Designing a minibinder against phage minor tail protein G

The starting design was a 64-residue minibinder that laid two helices, joined by a short loop, across a mostly helical face of phage minor tail protein G. All structures and outcomes described here were computed, and none was checked by experiment.

Target sequence: MTFLKTACLKVGERSYTLSEFTALDRIHDLEHAVRHQTEPMEGEATTEEKQQYLVKLERMTLDNMAHSLALSLHHTCKESVVSLETLVKTEWPHRALTVAYDMLTELNKGEEVPDEDTGDVKLGKRWRRLGRLRTIWPWS

Starting design: MSEYDKFVDAVVEIANKLEREYIKALEEAFSGDYTEFMKLKKTQYIIFSLLSIRIELYQSLLSQ

Backbone model:
Amino acid sequence: MTFLKTACLKVGERSYTLSEFTALDRIHDLEHAVRHQTEPMEGEATTEEKQQYLVKLERMTLDNMAHSLALSLHHTCKESVVSLETLVKTEWPHRALTVAYDMLTELNKGEEVPDEDTGDVKLGKRWRRLGRLRTIWPWS
Amino acid sequence: MSEYDKFVDAVVEIANKLEREYIKALEEAFSGDYTEFMKLKKTQYIIFSLLSIRIELYQSLLSQ
């Protein structure tokens, strides 16, 4: 737990430490997002079905942000990811959740390595076509 | 079609556009464009929270 960048925030009277994602944390974040993905509503639906869809989307977005925060928090807190996810969803005000998520986004930008300024971004996109991850890639 | 039904339809159209953009960003995150995916996750959260409040307020006005 020694090489991850960290940032602290205070939520109420408690202090929390966010860390940048490990490679495994990024995988878990993506896996969670795929597992909880909601397809756009297409075709005919009643107004009530449309309302239920909108609530499902709102819940999905909260769950996704809370899970990302929990993946970060668990490196510095002796709680499980599940417990931290629940803590964030039930105890943090909306403002704290958004501030913490912005901090996590900044931590995950990291220090940009001067790796892609040479135009190798094109190579990354070509590699993308060759290295498609079928087990993680959701269809329909 | 009621005015409420038309309002809900408009909100769903916005939500679908954002969801399609999120799905595309999620797809591209697997190939290394992870930062855009993270930003869209928050954008969805903020916008869907605001849209939900608007629907709740509209429903409240109808039931008075």

On the binder's first helix, V8, V11 and V12 covered the region of target K50 and L54. Binder N16, E19, R20 and I23 surrounded the target loop at P40, while binder L26 and F30 met target L30, A33 and V34. On the second helix, Y34 and K41 engaged target D29, and Y45 lay among target L62, M65 and H94. Below, residues belong to the binder unless marked as the target's.

The first design, V11T/E21A/F37Y, appeared to improve predicted binding. T11 kept valine's contact with target L54, and position 21 had no steady partner before or after. Y37 stayed against target L30 and A33, and its hydroxyl added a hydrogen bond to target D29. That bond was a plausible source of the gain, although no replacement was tested separately. All three were carried forward in the current lead.

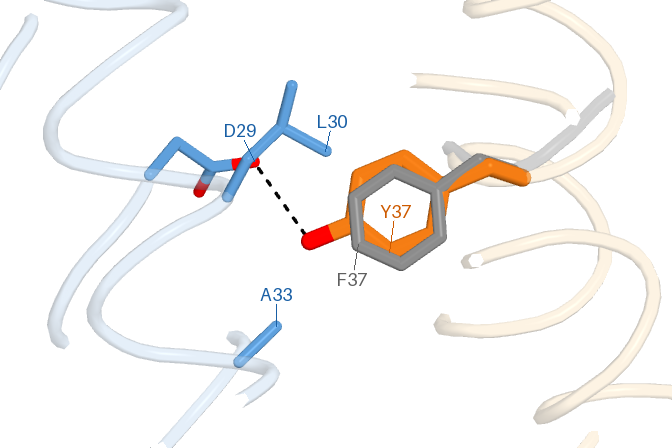
F37Y beside target D29, L30 and A33, with the old side chain gray, the new one orange and target residues blue. In every panel, a dashed line is a polar contact in that particular model; the text goes by what most predictions agree on, which may be fewer bonds.

The A29L variant showed greatly reduced predicted binding. The backbone of A29 had hydrogen-bonded to target R26. Leucine leaned on target L30 instead, while F30 lost target L30 and V34, and L26 lost target V34. The larger side chain probably crowded its neighbors off this hydrophobic patch.

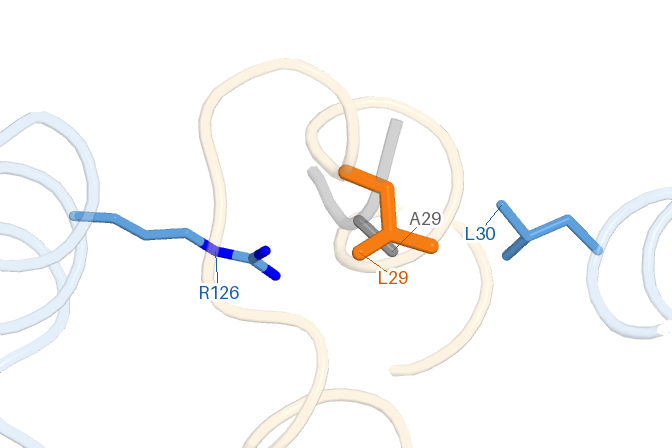
A29L with target L30 and R126.

For N16K/A29L/Y45F, predicted affinity fell far below the current lead. The binder could not be placed reliably, so its new contacts were unknown. A29L had already been costly alone, and the other replacements removed the amide that bonded to target M41 and Y53 and the hydroxyl that bonded to target H94.

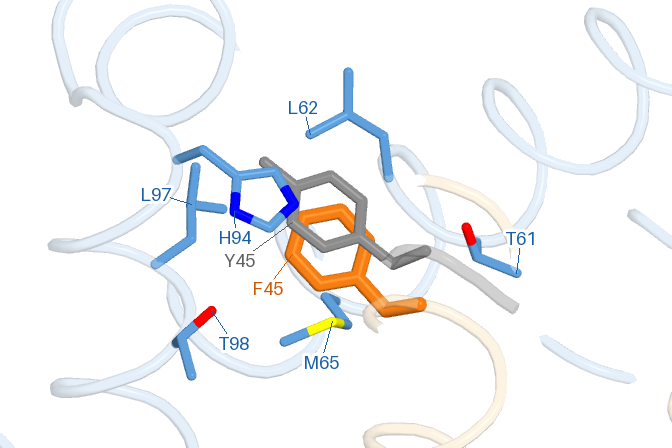
Y45F among target T61, L62, M65, H94, L97 and T98.

The modelled outcome of I23S was a loss of binding. Isoleucine had rested against target Q37 and P40. Serine hydrogen-bonded to target Q37 but gave up that packing, and E19 lost target L57. A small polar group was apparently a poor trade for nonpolar cover of the loop.

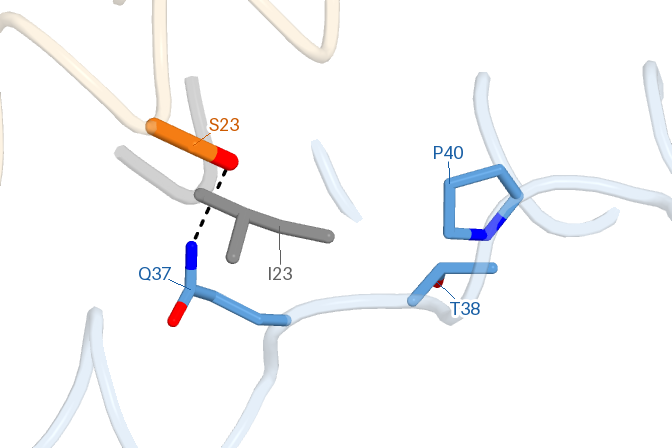
I23S beside target Q37, T38 and P40.

K6E/E19L/L26F probably impaired binding, according to the prediction. Position 6 stayed out of the interface, and L19 kept glutamate's contacts with target P40 and L57. F26 added target L30 to leucine's partners, but F30 lost target V34, and Y37 lost target A33 and its bond to target D29. Crowding by the new ring was one possible cause.

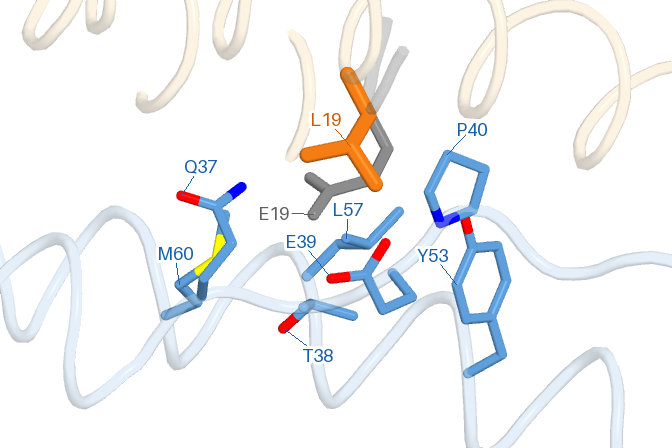
E19L with target P40, Y53, L57 and nearby residues.

Y4I/R20N/F30Q appeared to weaken predicted binding. I4 lost the tyrosine's hold on target T47 and Q51, N20 lost the salt bridge to target E42, and Q30 only grazed target L30 and V34. Each replacement thinned the interface, so their shares of the cost could not be separated.

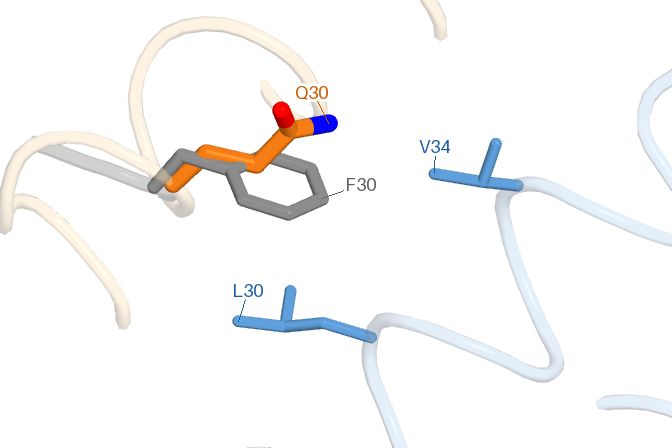
F30Q beside target L30 and V34.

The I23Q/G32D/M38T variant showed reduced computed binding. Q23 traded isoleucine's packing for a hydrogen bond to the backbone of target T38, and D32 had no steady partner. Threonine at 38 met target K109, whereas methionine had engaged target Y101, T105 and N108. The whole binder shifted, and Y22 lost its bond to target N64.

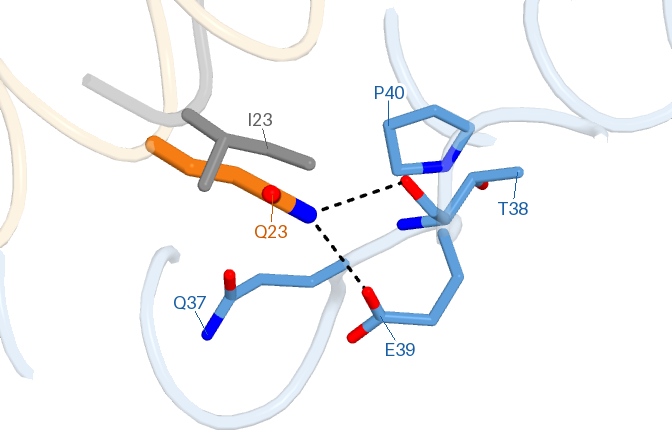
I23Q beside target Q37, T38, E39 and P40.

Predicted affinity for L26G/Y37V/M38S declined steeply from the current lead. G26 had no side chain to cover target A33 and V34, V37 retained only target L30, and S38 merely brushed target Y101 and T105. Shrinking these residues together probably hollowed out this end of the interface, and glycine may also have loosened the helix.

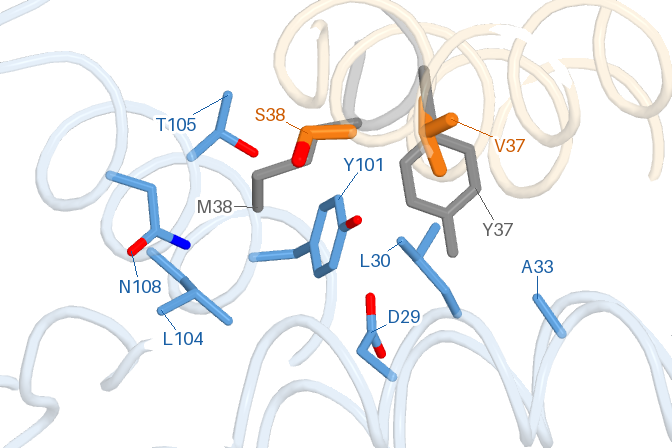
M38S and Y37V with target D29, L30, A33, Y101, L104, T105 and N108.

The outcome of F30V was essentially no change in predicted binding. Valine left target L30 and V34 and touched target L133 instead. The aromatic ring therefore seemed dispensable, perhaps because another nonpolar contact compensated. The current lead kept F30.

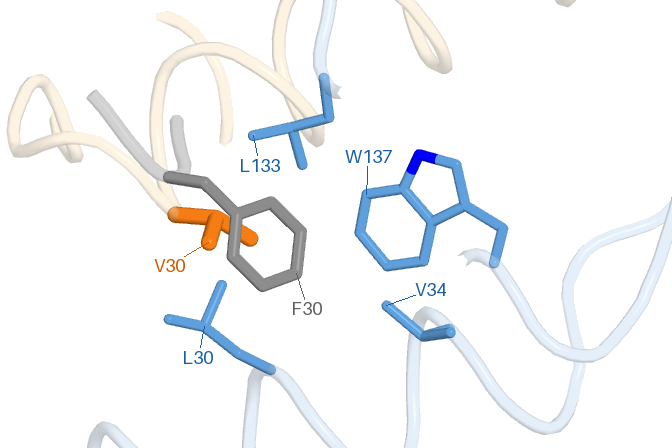
F30V with target L30, V34, L133 and W137.

R20P/F30L/Y34H probably impaired binding, and the predicted loss was large. No dependable placement of the binder emerged. Proline disrupts helices and could not preserve the salt bridge to target E42, while histidine may have fallen short of Y34's partners, target F21, R26, D29 and L30. Both explanations remained inferences.

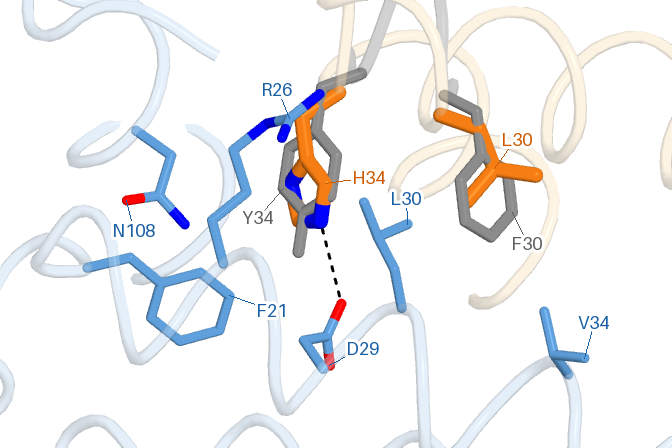
Y34H and F30L with target F21, R26, D29, L30, V34 and N108.

N16I appeared to impair predicted binding severely. Asparagine had nestled against target P40 and Y53, hydrogen-bonding to that tyrosine and to the backbone of target M41. Isoleucine, whose side chain cannot form such bonds, kept only its packing with target Y53. This single replacement suggested that the amide was a key anchor, tying the target's loop to the adjacent helix.

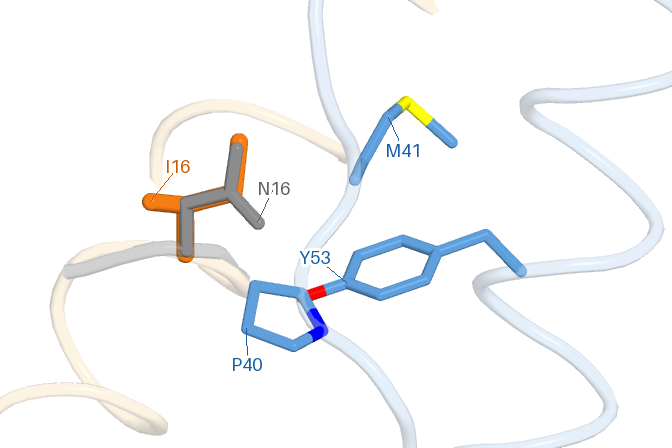
N16I beside target P40, M41 and Y53.

The F30L/M38L/Q44D variant showed much weaker modelled binding. L30 kept phenylalanine's partners, but L38 left the target helix around T105 for target R26. D44 kept target T61, reached target M65 and hydrogen-bonded to target N64. Meanwhile the binder shifted, and Y22 lost its own bond to target N64. The local gains may have come at the expense of the overall fit.

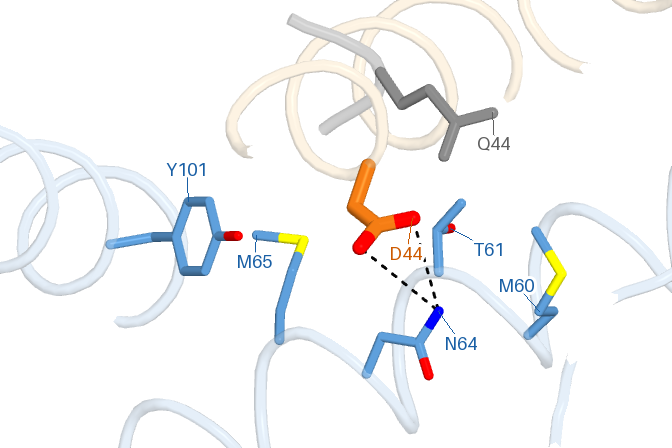
Q44D with target M60, T61, N64, M65 and Y101, the old binder laid onto the new pose.

With Y37V alone, predicted affinity declined from the current lead. Tyrosine had spanned target D29, L30 and A33, whereas valine made no steady contact, and L26 also lost target V34. This supported a long aromatic side chain here, without separating the value of the ring from that of its hydroxyl.

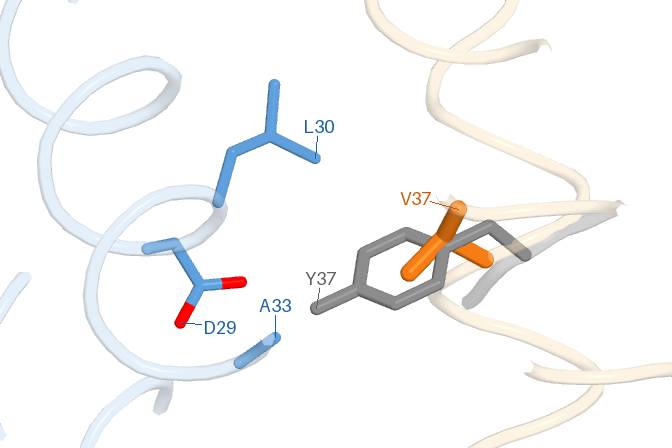
Y37V beside target D29, L30 and A33.

The computed outcome of I23F was a loss of binding. Phenylalanine still met target Q37 and P40, but packing was lost between N16 and target Y53, E19 and target L57, and R20 and target P40. Although E19 gained a hydrogen bond to target Y53, the ring seemed too bulky for the surrounding arrangement.

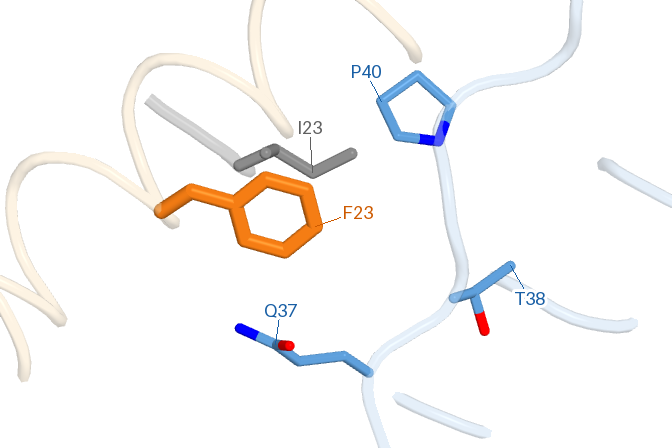
I23F beside target Q37, T38 and P40.

Y22M probably weakened binding, as modelled. Methionine lost the hydrogen bond to target N64 and found no steady substitute. Y37 also lost target A33 and its bond to target D29, suggesting that Y22 helped seat the second helix.

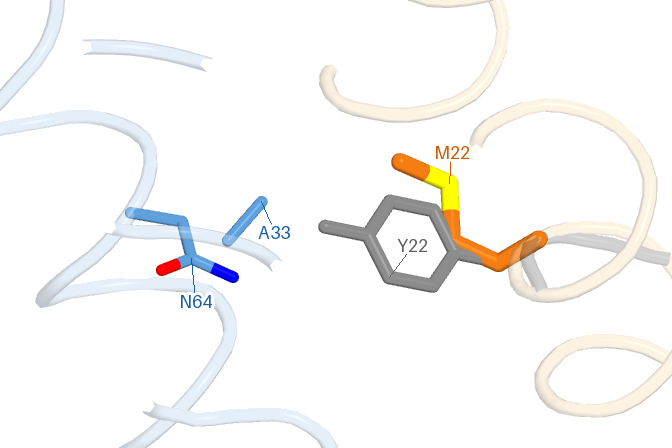
Y22M with target A33 and N64.

D33S/K39E/I55L appeared to reduce predicted binding. Position 33 had no steady partner either way, E39 gained only glancing contact with target T105 and K109, and L55 skimmed target L54 as isoleucine had. V8 lost target Q51, but these small changes did not clearly explain the result.

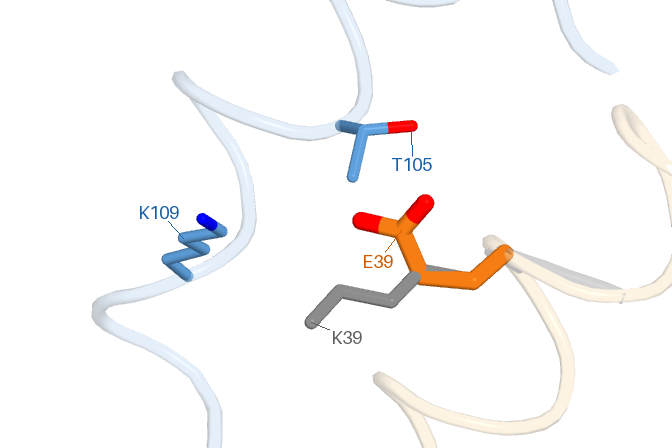
K39E with target T105 and K109.

The S49N variant showed improved predicted binding. Serine had scarcely reached target E58 and H94, whereas asparagine settled against target E58, which F48 and S52 also engaged. The slightly longer polar side chain probably filled a gap beside this acidic residue. S49N was carried forward into the current lead.

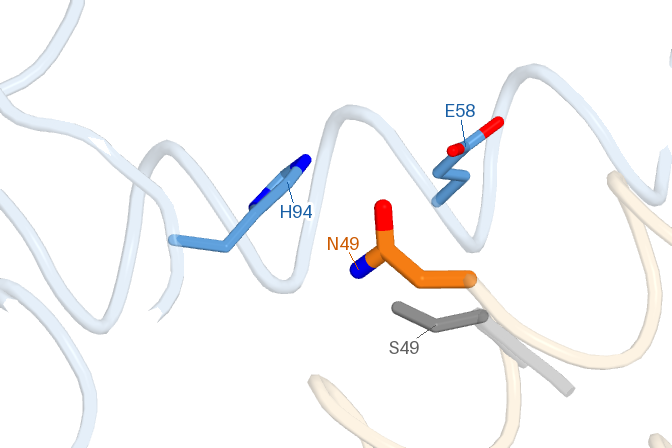
S49N beside target E58 and H94.

For I23R, predicted affinity dropped below that of the updated lead. Arginine kept target Q37 and P40, bonded to the backbone of target T38 and formed a salt bridge with target E39. However, E19 lost target L57, R20 lost target P40, and Y22 lost target N64. These losses apparently outweighed the new polar contacts.

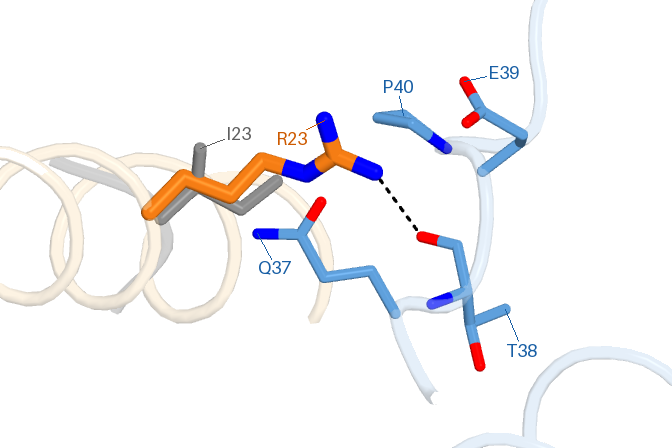
I23R beside target Q37, T38, E39 and P40.

The best design overall was V11T/E21A/F37Y/S49N, which had a confidently modelled interface and was predicted to bind better than the start.

Final design: MSEYDKFVDATVEIANKLERAYIKALEEAFSGDYTEYMKLKKTQYIIFNLLSIRIELYQSLLSQ

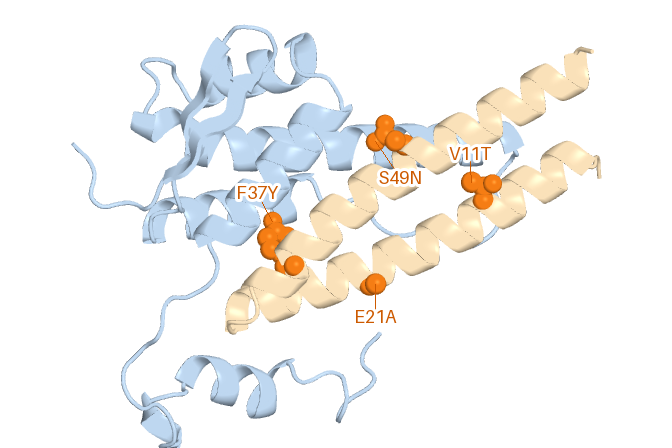
The final complex, with the target pale blue, the binder pale orange and side chains that differ from the start as orange spheres.

Taken together, the predictions favored well-placed polar groups within close nonpolar packing. Single replacements supported asparagine at 16 for target M41 and Y53, tyrosine at 22 for target N64, tyrosine at 37 for target D29 and the adjoining hydrophobic patch, and asparagine at 49 for target E58. At 23 they favored medium-sized, nonpolar isoleucine, since every alternative scored lower and separated E19 from target L57. Position 30 tolerated valine. Y4, R20, L26, Y34, M38 and Y45 also carried the interface but were changed only in combinations, while the salt bridges of K41 and K42 to target D29 and D102 went untested. The predictions argued against adding bulk at 29, shortening the side chains that reached the patch around target A33, and gaining a new bond at the cost of neighboring contacts.